Designing a minibinder for a Nocardiopsis YbaB/EbfC protein

The target is a YbaB/EbfC family DNA-binding protein from Nocardiopsis.

Target sequence: MERSLEQLRQTQERLAEASANLESVTAEAVSKDRMLSVTVNARGEIAELRFHTDKYRMMAPAELASAIVEVVERARRDVARQVSDAMGGLIPGDSAAREQAVAGDPTALLEELGLGKVHPPT

The site is mostly helical, spanning the target's N-terminal helix, several helices toward its C-terminus and nearby loops. The binder has 89 residues in four helices.

Starting binder sequence: SPIFMMLLTIIVAAIFQAYHIVKRSPPGERKRVLAEVKKELVKLADDVGNSAALSEDERERIRGISSKIKNMNEKEEEEFLDKFDKILN

This is the structural model for those sequences.
Amino acid sequence: MERSLEQLRQTQERLAEASANLESVTAEAVSKDRMLSVTVNARGEIAELRFHTDKYRMMAPAELASAIVEVVERARRDVARQVSDAMGGLIPGDSAAREQAVAGDPTALLEELGLGKVHPPT
Amino acid sequence: SPIFMMLLTIIVAAIFQAYHIVKRSPPGERKRVLAEVKKELVKLADDVGNSAALSEDERERIRGISSKIKNMNEKEEEEFLDKFDKILN
């Protein structure tokens, strides 16, 4: 019993440290020809878009848009990977509790337990 | 938001662990054990609810979870455990 409570406490301490480190997670992706780069923050939002050459002036609008979308998607995948690497080993509990939590829909479970609130998207 | 869903999953896993700790405790100790796991769950949810990696809307949702756990009275605790029993069976 006391060992299980201590394991819960220790996991919470590790999670607090990892959560603080997530606040600074960013990823940068550069286009193949290196003419543009995008930096994405921890929430997947574009923090910066830079053009490193004048090549964009000679591109068709659809070609430029596709290049930007591709670079943004790579940066977002990199952030998601960094988050997964940092947090995946911190899921608390023994094997049974961990499997139950991972297998379920966390939003639905919280609502069913009366702990979650459904807010309209804004 | 992949970060939000991961953090929710971690909170849910902690809740599952807390439930199992309470259910395995001796009958004479359950009230004390429940108070301890509530305290730890509130601390976890508060830490997550302050994360700058989340949007303000996402933080508000998590702070709501923390508030509901913190303010459970004995009747609500009983109902919570009963709901949990039904989910697992």

All structures and binding outcomes here come from computational prediction, not measurement. Each candidate is made from, and compared with, the best design so far, and its mutations carry forward only where stated. Mutations are always in the binder; residues of the other chain are marked as the target's.

1. A13 in helix 1 touches target P92, and loop residue A53 touches target L22. Before I order A13S/A53L, does it hurt binding? Prediction: No, it is essentially neutral. S13 adds a hydrogen bond to the backbone of target P92, and L53 reaches target S19, L22 and M87. These added contacts bring no clear benefit.

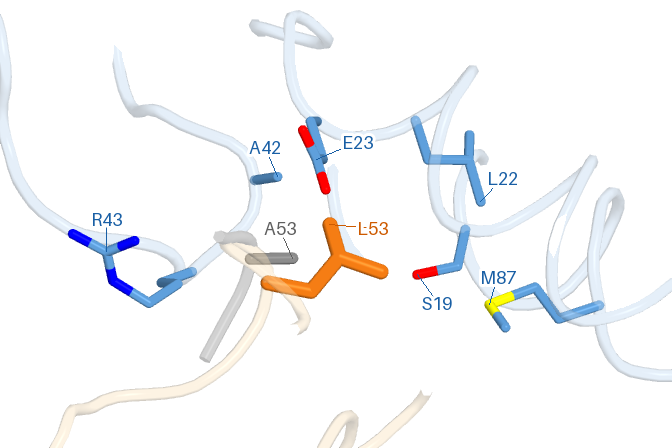
A53L, with the old side chain in gray, the new one in orange and target residues, including S19, L22 and M87, in blue. Only one of the repeated predictions is pictured each time, with dashes for its possible hydrogen bonds; a bond that most other predictions lack is treated as absent in the text.

2. E36 in helix 2 touches target L5 and forms a salt bridge with target R9; F80 in helix 4 lies against target L113 and L115. E36R/F80I: good idea or bad for binding? Prediction: Neither, really; modelled binding holds steady. R36 puts a positive charge beside target R9, and I80 keeps only target L115. Binder E40 also pairs with that arginine, which may cushion the change.

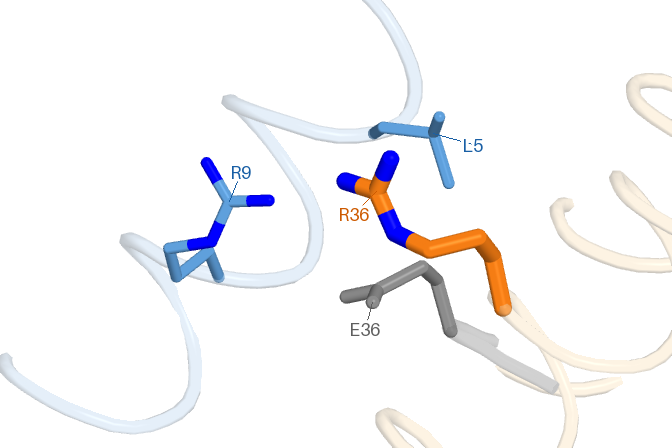
E36R beside target L5 and R9.

3. E36 pairs with target R9, while K43, also in helix 2, grazes target Q12. How does E36W/K43H stack up against the best design so far? Prediction: Roughly level. W36 rests against target L5 and R9, and H43 stays marginal. The salt bridge from position 36 appears dispensable.

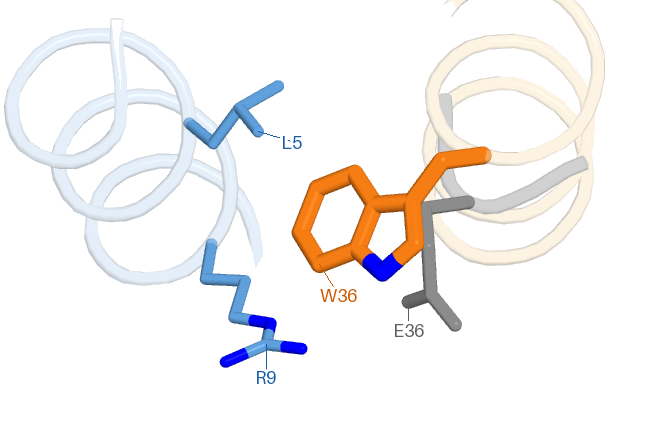
E36W beside target L5 and R9.

4. Loop residue S25 touches target M1, and G64 in helix 3 has no steady partner. Does S25E/G64Y make a better or a worse binder? Prediction: Neither; it stays comparable. E25 still meets target M1, and Y64 reaches target G116 and K117, perhaps too superficially to matter.

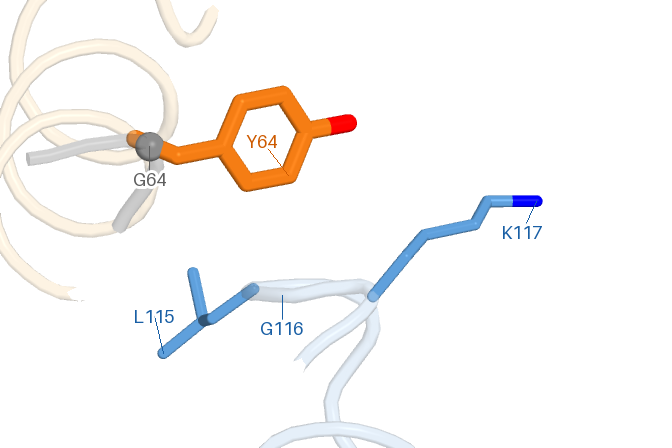
G64Y with target L115, G116 and K117.

5. In helix 2, V33 touches target M1 and N50 brushes target E23. Does binding get worse or better with V33I/N50Q? Prediction: Most likely neither. I33 keeps the same partner, and Q50 makes no lasting contact. Both mutations preserve the side chain's character, which may explain the tie.

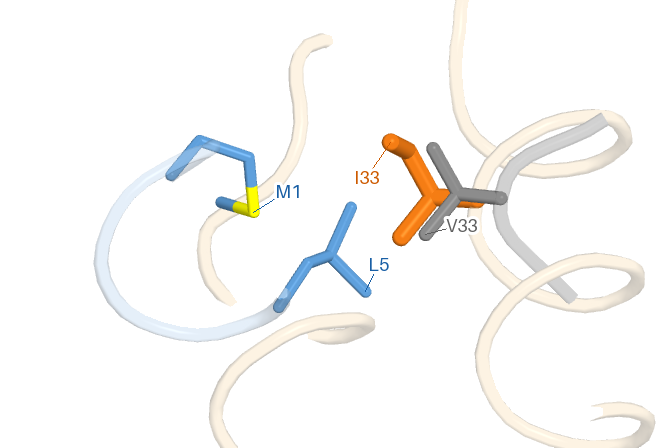
V33I with target M1 and L5.

6. L7 in helix 1 only skims target M87, as R61 in helix 3 does target H119. Does L7Y/R61Y reduce the binder's hold? Prediction: No, the hold is expected to become firmer, and both mutations carry forward. Y7 lies against target L15 and M87 and hydrogen-bonds to target S19. Y61 meets target G116, K117, P120 and P121. Each ring plausibly fills underused space, though their contributions cannot be separated here.

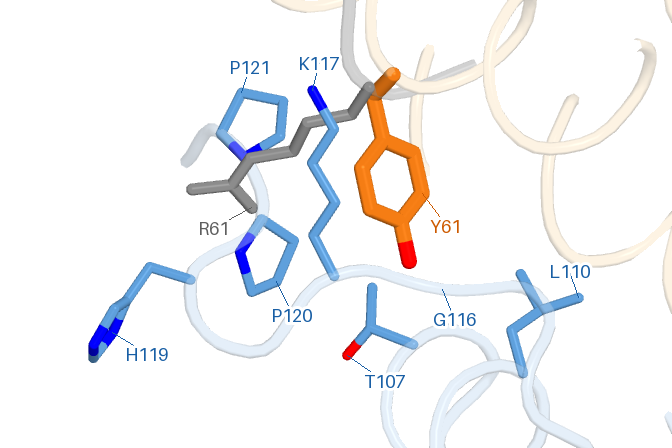
R61Y with target residues including G116, K117, P120 and P121.

7. P2 in helix 1 now touches target R43, V79 and A80, while loop residue A53 grazes target E23 and R43. Before I order P2N/A53L, does it hurt binding? Prediction: No, it helps greatly, and both mutations are kept. N2 retains only a faint contact with target A80, while L53 settles against target S19, L22 and E23. Leucine may cover this helix better than alanine. However, A53L gave no gain in candidate 1, so removing the proline or the changed background may matter too.

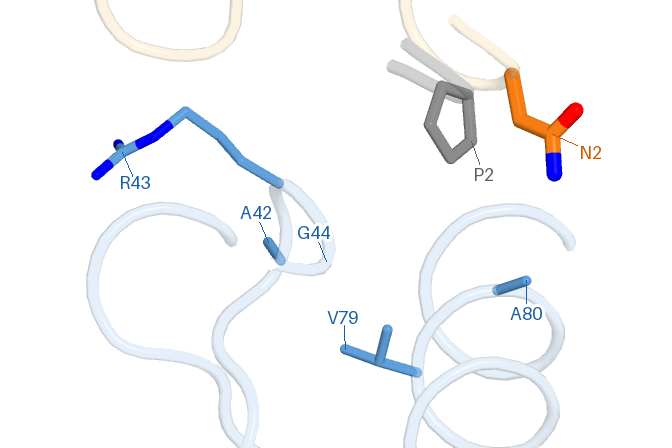
P2N near target R43, V79 and A80.

8. I3 in helix 1 sits against target A42 and V83, and K43 now touches target Q12. I3W/K43T: good idea or bad? Prediction: Bad idea; computed binding drops sharply. W3 hydrogen-bonds to the backbone of target A42 and touches target A80 and V83. T43 disengages, and binder L53 loses target S19 and E23. The bulky tryptophan may push this end of the interface out of place.

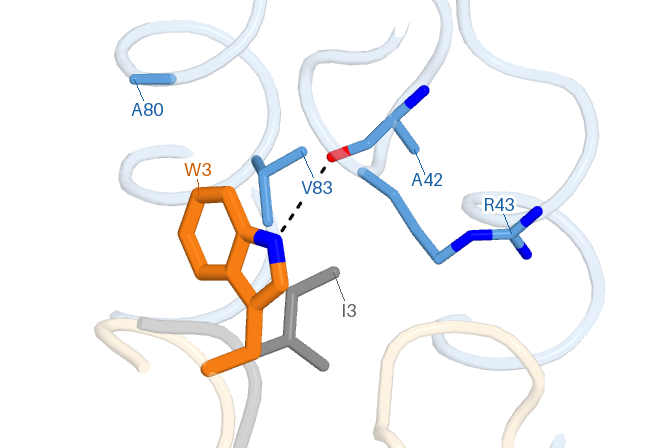
I3W with target A42, R43, A80 and V83.

9. D47 in helix 2 brushes target Q12 and A16, and F84 in helix 4 touches target L113. How does D47T/F84A stack up against the best design so far? Prediction: Ahead of it, so both mutations carry forward. T47 hydrogen-bonds to target Q12 and rests on target A16. A84 nearly leaves target L113, but binder L8, V12 and I15 gain target L110, L109 and L113, respectively. Threonine may suit its partly polar patch, and alanine may let helix 1 settle closer.

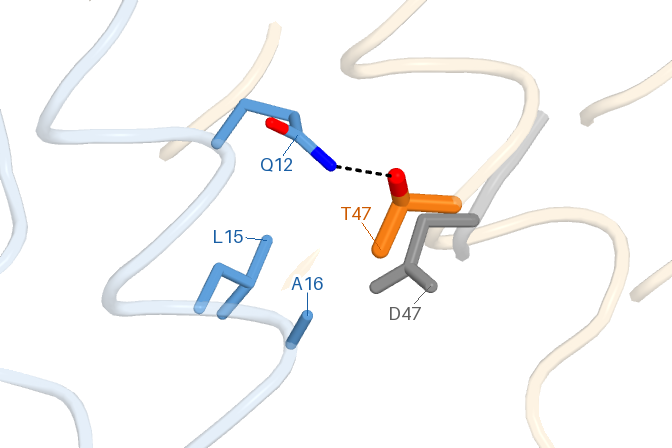
D47T with target Q12, L15 and A16.

10. A14 in helix 1 grazes target L8 and P92; L44 in helix 2 lies against target T11 and Q12. Does A14L/L44H make a better or a worse binder? Prediction: A worse binder. L14 reaches target L15 and P92, and H44 shifts to target L15, which binder Y7 loses. Crowding around that target leucine is a possible cause.

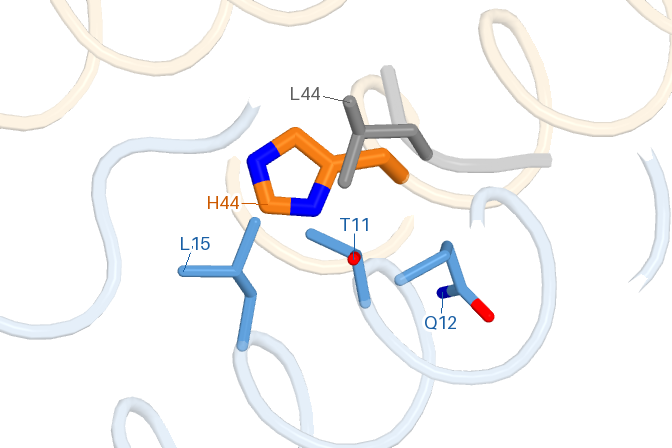
L44H with target T11, Q12 and L15.

11. E40 in helix 2 touches target L8 and forms a salt bridge with target R9; E58 in helix 3 touches target P121. Does binding get worse or better with E40K/E58L? Prediction: Most likely neither. Both new side chains keep those neighbours, although the salt bridge goes. The carbon chain at position 40 may matter more than its charge.

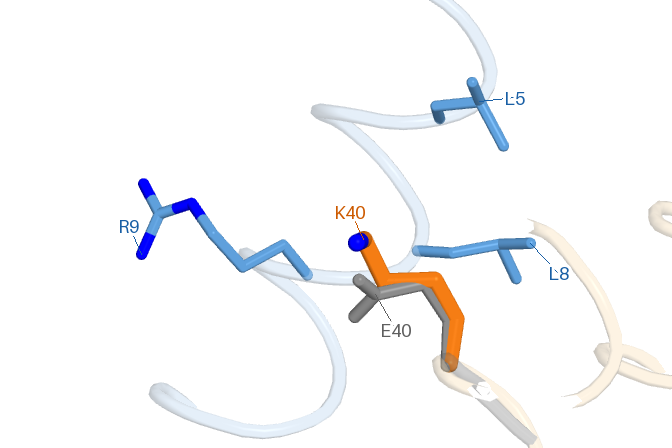
E40K with target L5, L8 and R9.

12. R24 in helix 1 skims target D94. K68 in helix 3 touches target L115 and hydrogen-bonds to the backbone of target G116. Does R24D/K68H reduce the hold? Prediction: No, the modelled hold is about the same. D24 has no steady partner, while H68 keeps target L115 and bonds to the backbone of target G114, apparently an even trade.

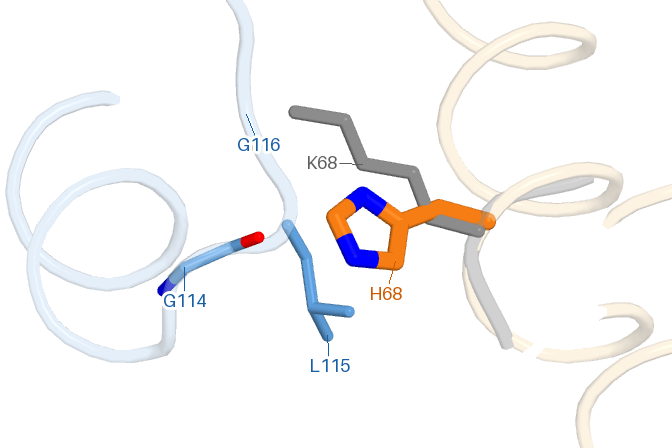
K68H with target G114, L115 and G116.

13. I3 touches target A42 and V83, and Y61 lies along target G116, K117, P120 and P121. Before I order I3D/Y61K, does it hurt binding? Prediction: Yes, binding is expected to suffer badly. D3 hardly reaches its former partners, and K61 moves to target V118 and bonds to the backbone of target H119. Charged groups probably replace the isoleucine and the ring poorly on these largely nonpolar surfaces; either mutation could dominate.

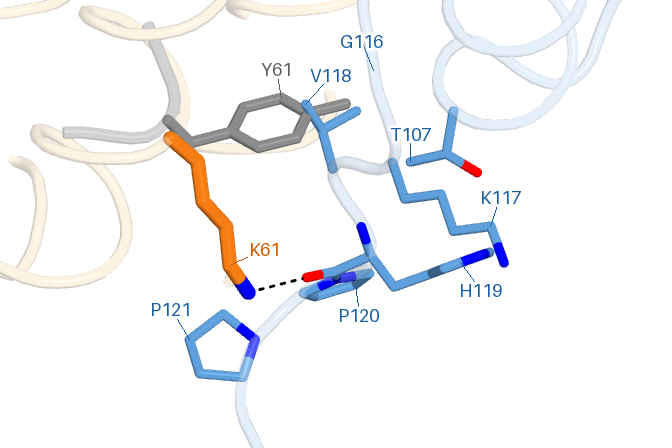
Y61K with target T107 and the stretch from G116 to P121.

14. F4 in helix 1 touches target P121, and loop residue M72 grazes target L115. F4M/M72I: good idea or bad? Prediction: Neither, really; computed binding holds steady. M4 only brushes the proline, and I72 has no stable contact, suggesting that both original contacts contribute little.

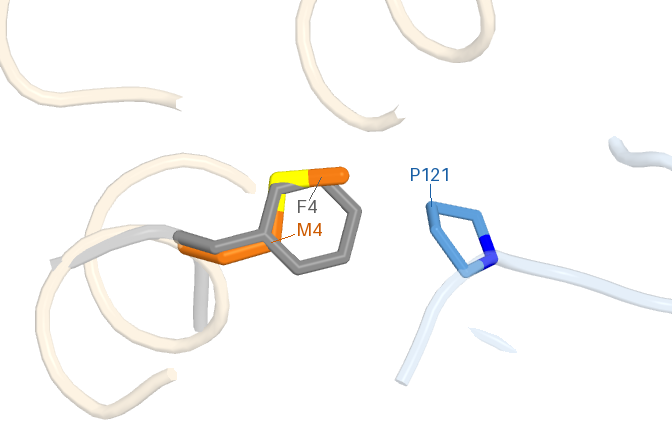
F4M beside target P121.

15. L44 touches target T11 and Q12, and I87 in helix 4 touches target E112 and L113. How does L44K/I87A stack up against the best design so far? Prediction: Behind it. K44 forms hydrogen bonds with target L8, T11 and Q12, while A87 gives up its partners for a backbone hydrogen bond to target Q100. The new bonds may not repay the cost of partly burying a charge and losing isoleucine's nonpolar contact.

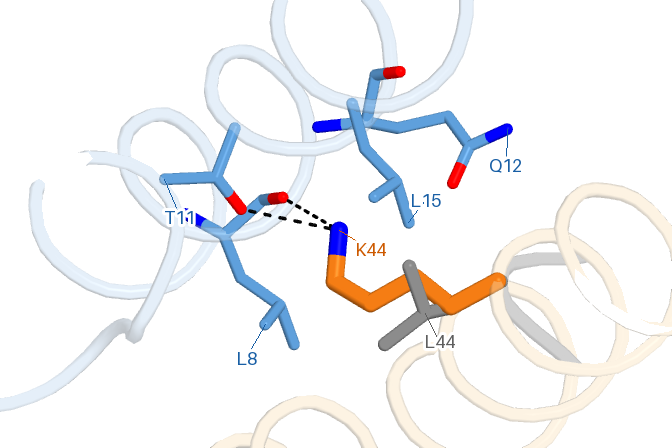
L44K with target L8, T11, Q12 and L15.

16. In helix 1, N2 skims target A80 and V83, and M6 touches target S84 and M87. Does N2G/M6F make a better or a worse binder? Prediction: Neither; it stays comparable. G2 loses contact, while F6 keeps its partners and adds target V83. The asparagine side chain seems unnecessary, and position 6 appears to have room for a ring.

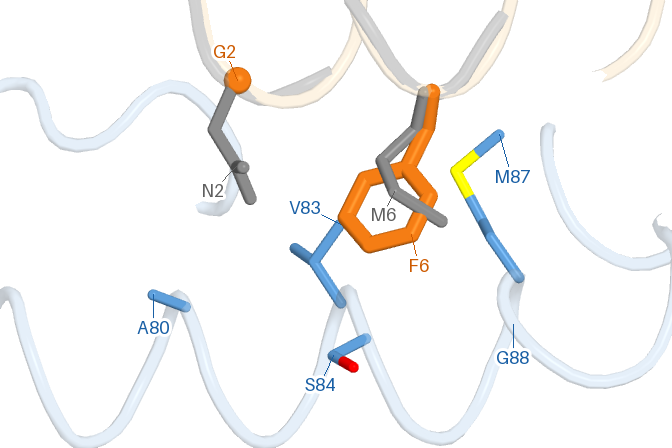
N2G/M6F near target A80, V83, S84 and M87.

17. Y7 touches target L15 and M87 and hydrogen-bonds to target S19; L88 in helix 4 touches target Q100. Does binding get worse or better with Y7S/L88Y? Prediction: Worse, most likely. S7 merely grazes target M87, while Y88 keeps its partner. The likelier cause is that serine, despite its hydroxyl, lacks tyrosine's reach and surface.

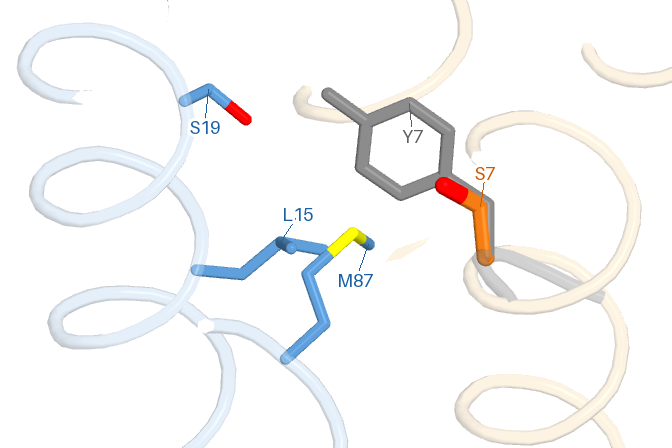
Y7S with target L15, S19 and M87.

18. I3 sits against target A42 and V83, and A14 brushes target L8 and P92. Does I3P/A14L reduce the hold? Prediction: Yes, the modelled hold is reduced. P3 makes only faint contacts. L14 reaches target L8, T11 and P92, while binder A13 loses target P92 and binder L44 loses target T11. Lost contact at position 3, crowding at 14, or both could be responsible.

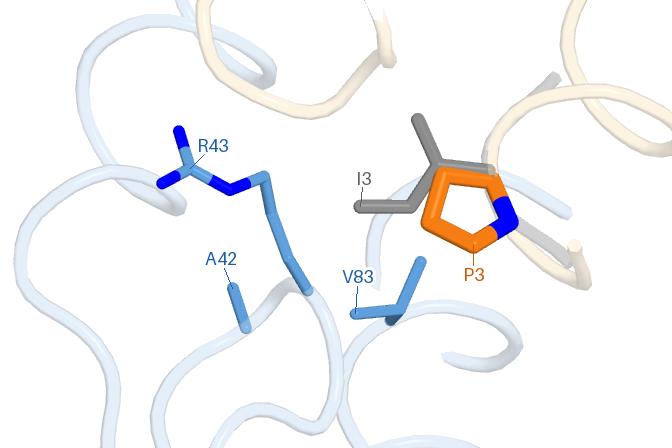
I3P with target A42, R43 and V83.

19. M6 touches target S84 and M87, and V33 touches target M1. Before I order M6V/V33P, does it hurt binding? Prediction: No, it is essentially neutral. V6 keeps target M87, which may be enough, and P33 keeps target M1. Proline often strains a helix, and the contacts do not explain why it is tolerated here.

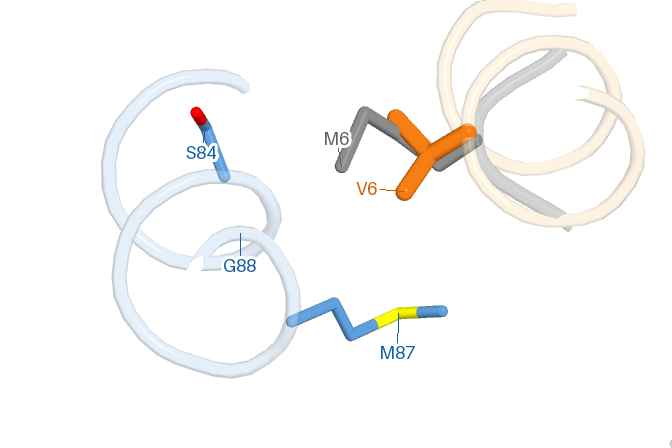
M6V with target S84, M87 and G88.

The best design overall is candidate 9, which carries P2N/L7Y/D47T/A53L/R61Y/F84A. Its predicted binding is far better than that of the start, and its interface is modelled with confidence.

Final binder sequence: SNIFMMYLTIIVAAIFQAYHIVKRSPPGERKRVLAEVKKELVKLADTVGNSALLSEDEREYIRGISSKIKNMNEKEEEEFLDKADKILN

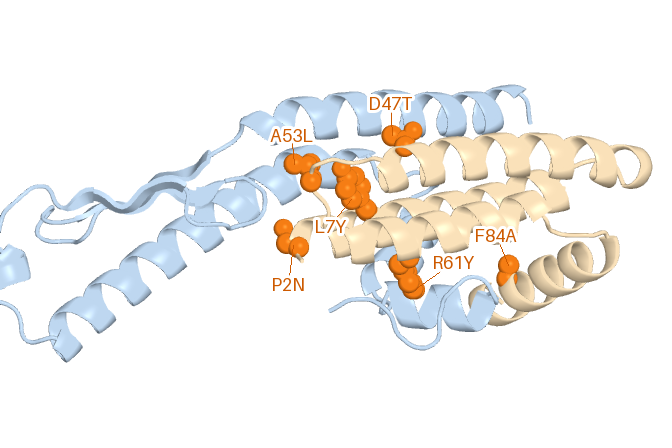
The final complex, with the target in pale blue, the binder in pale orange and side chains that differ from the start as orange spheres.

What does this target want from a binder? The predictions favor a largely nonpolar face on helix 1, with isoleucine at position 3 against target A42 and V83, and tyrosine at 7 spanning target L15, S19 and M87. Around it, they favor leucine at 44 and threonine at 47 beside target Q12, leucine at 53 against target L22, and tyrosine at 61 along the target's C-terminal tail. Near target L113, the favored combination is a small residue at 84 and isoleucine at 87. Because the mutations come in pairs, each of these assignments is an inference.

The predictions disfavor candidates with tryptophan, aspartate or proline at 3, serine at 7, leucine at 14, histidine or lysine at 44, lysine at 61, or alanine at 87. They tolerate different nonpolar side chains at 6 and 33, and separate charge reversals at 24, 36 and 40. Overall, they favor well-fitted nonpolar and aromatic contact, and an added hydrogen bond does not appear to make up for losing that fit.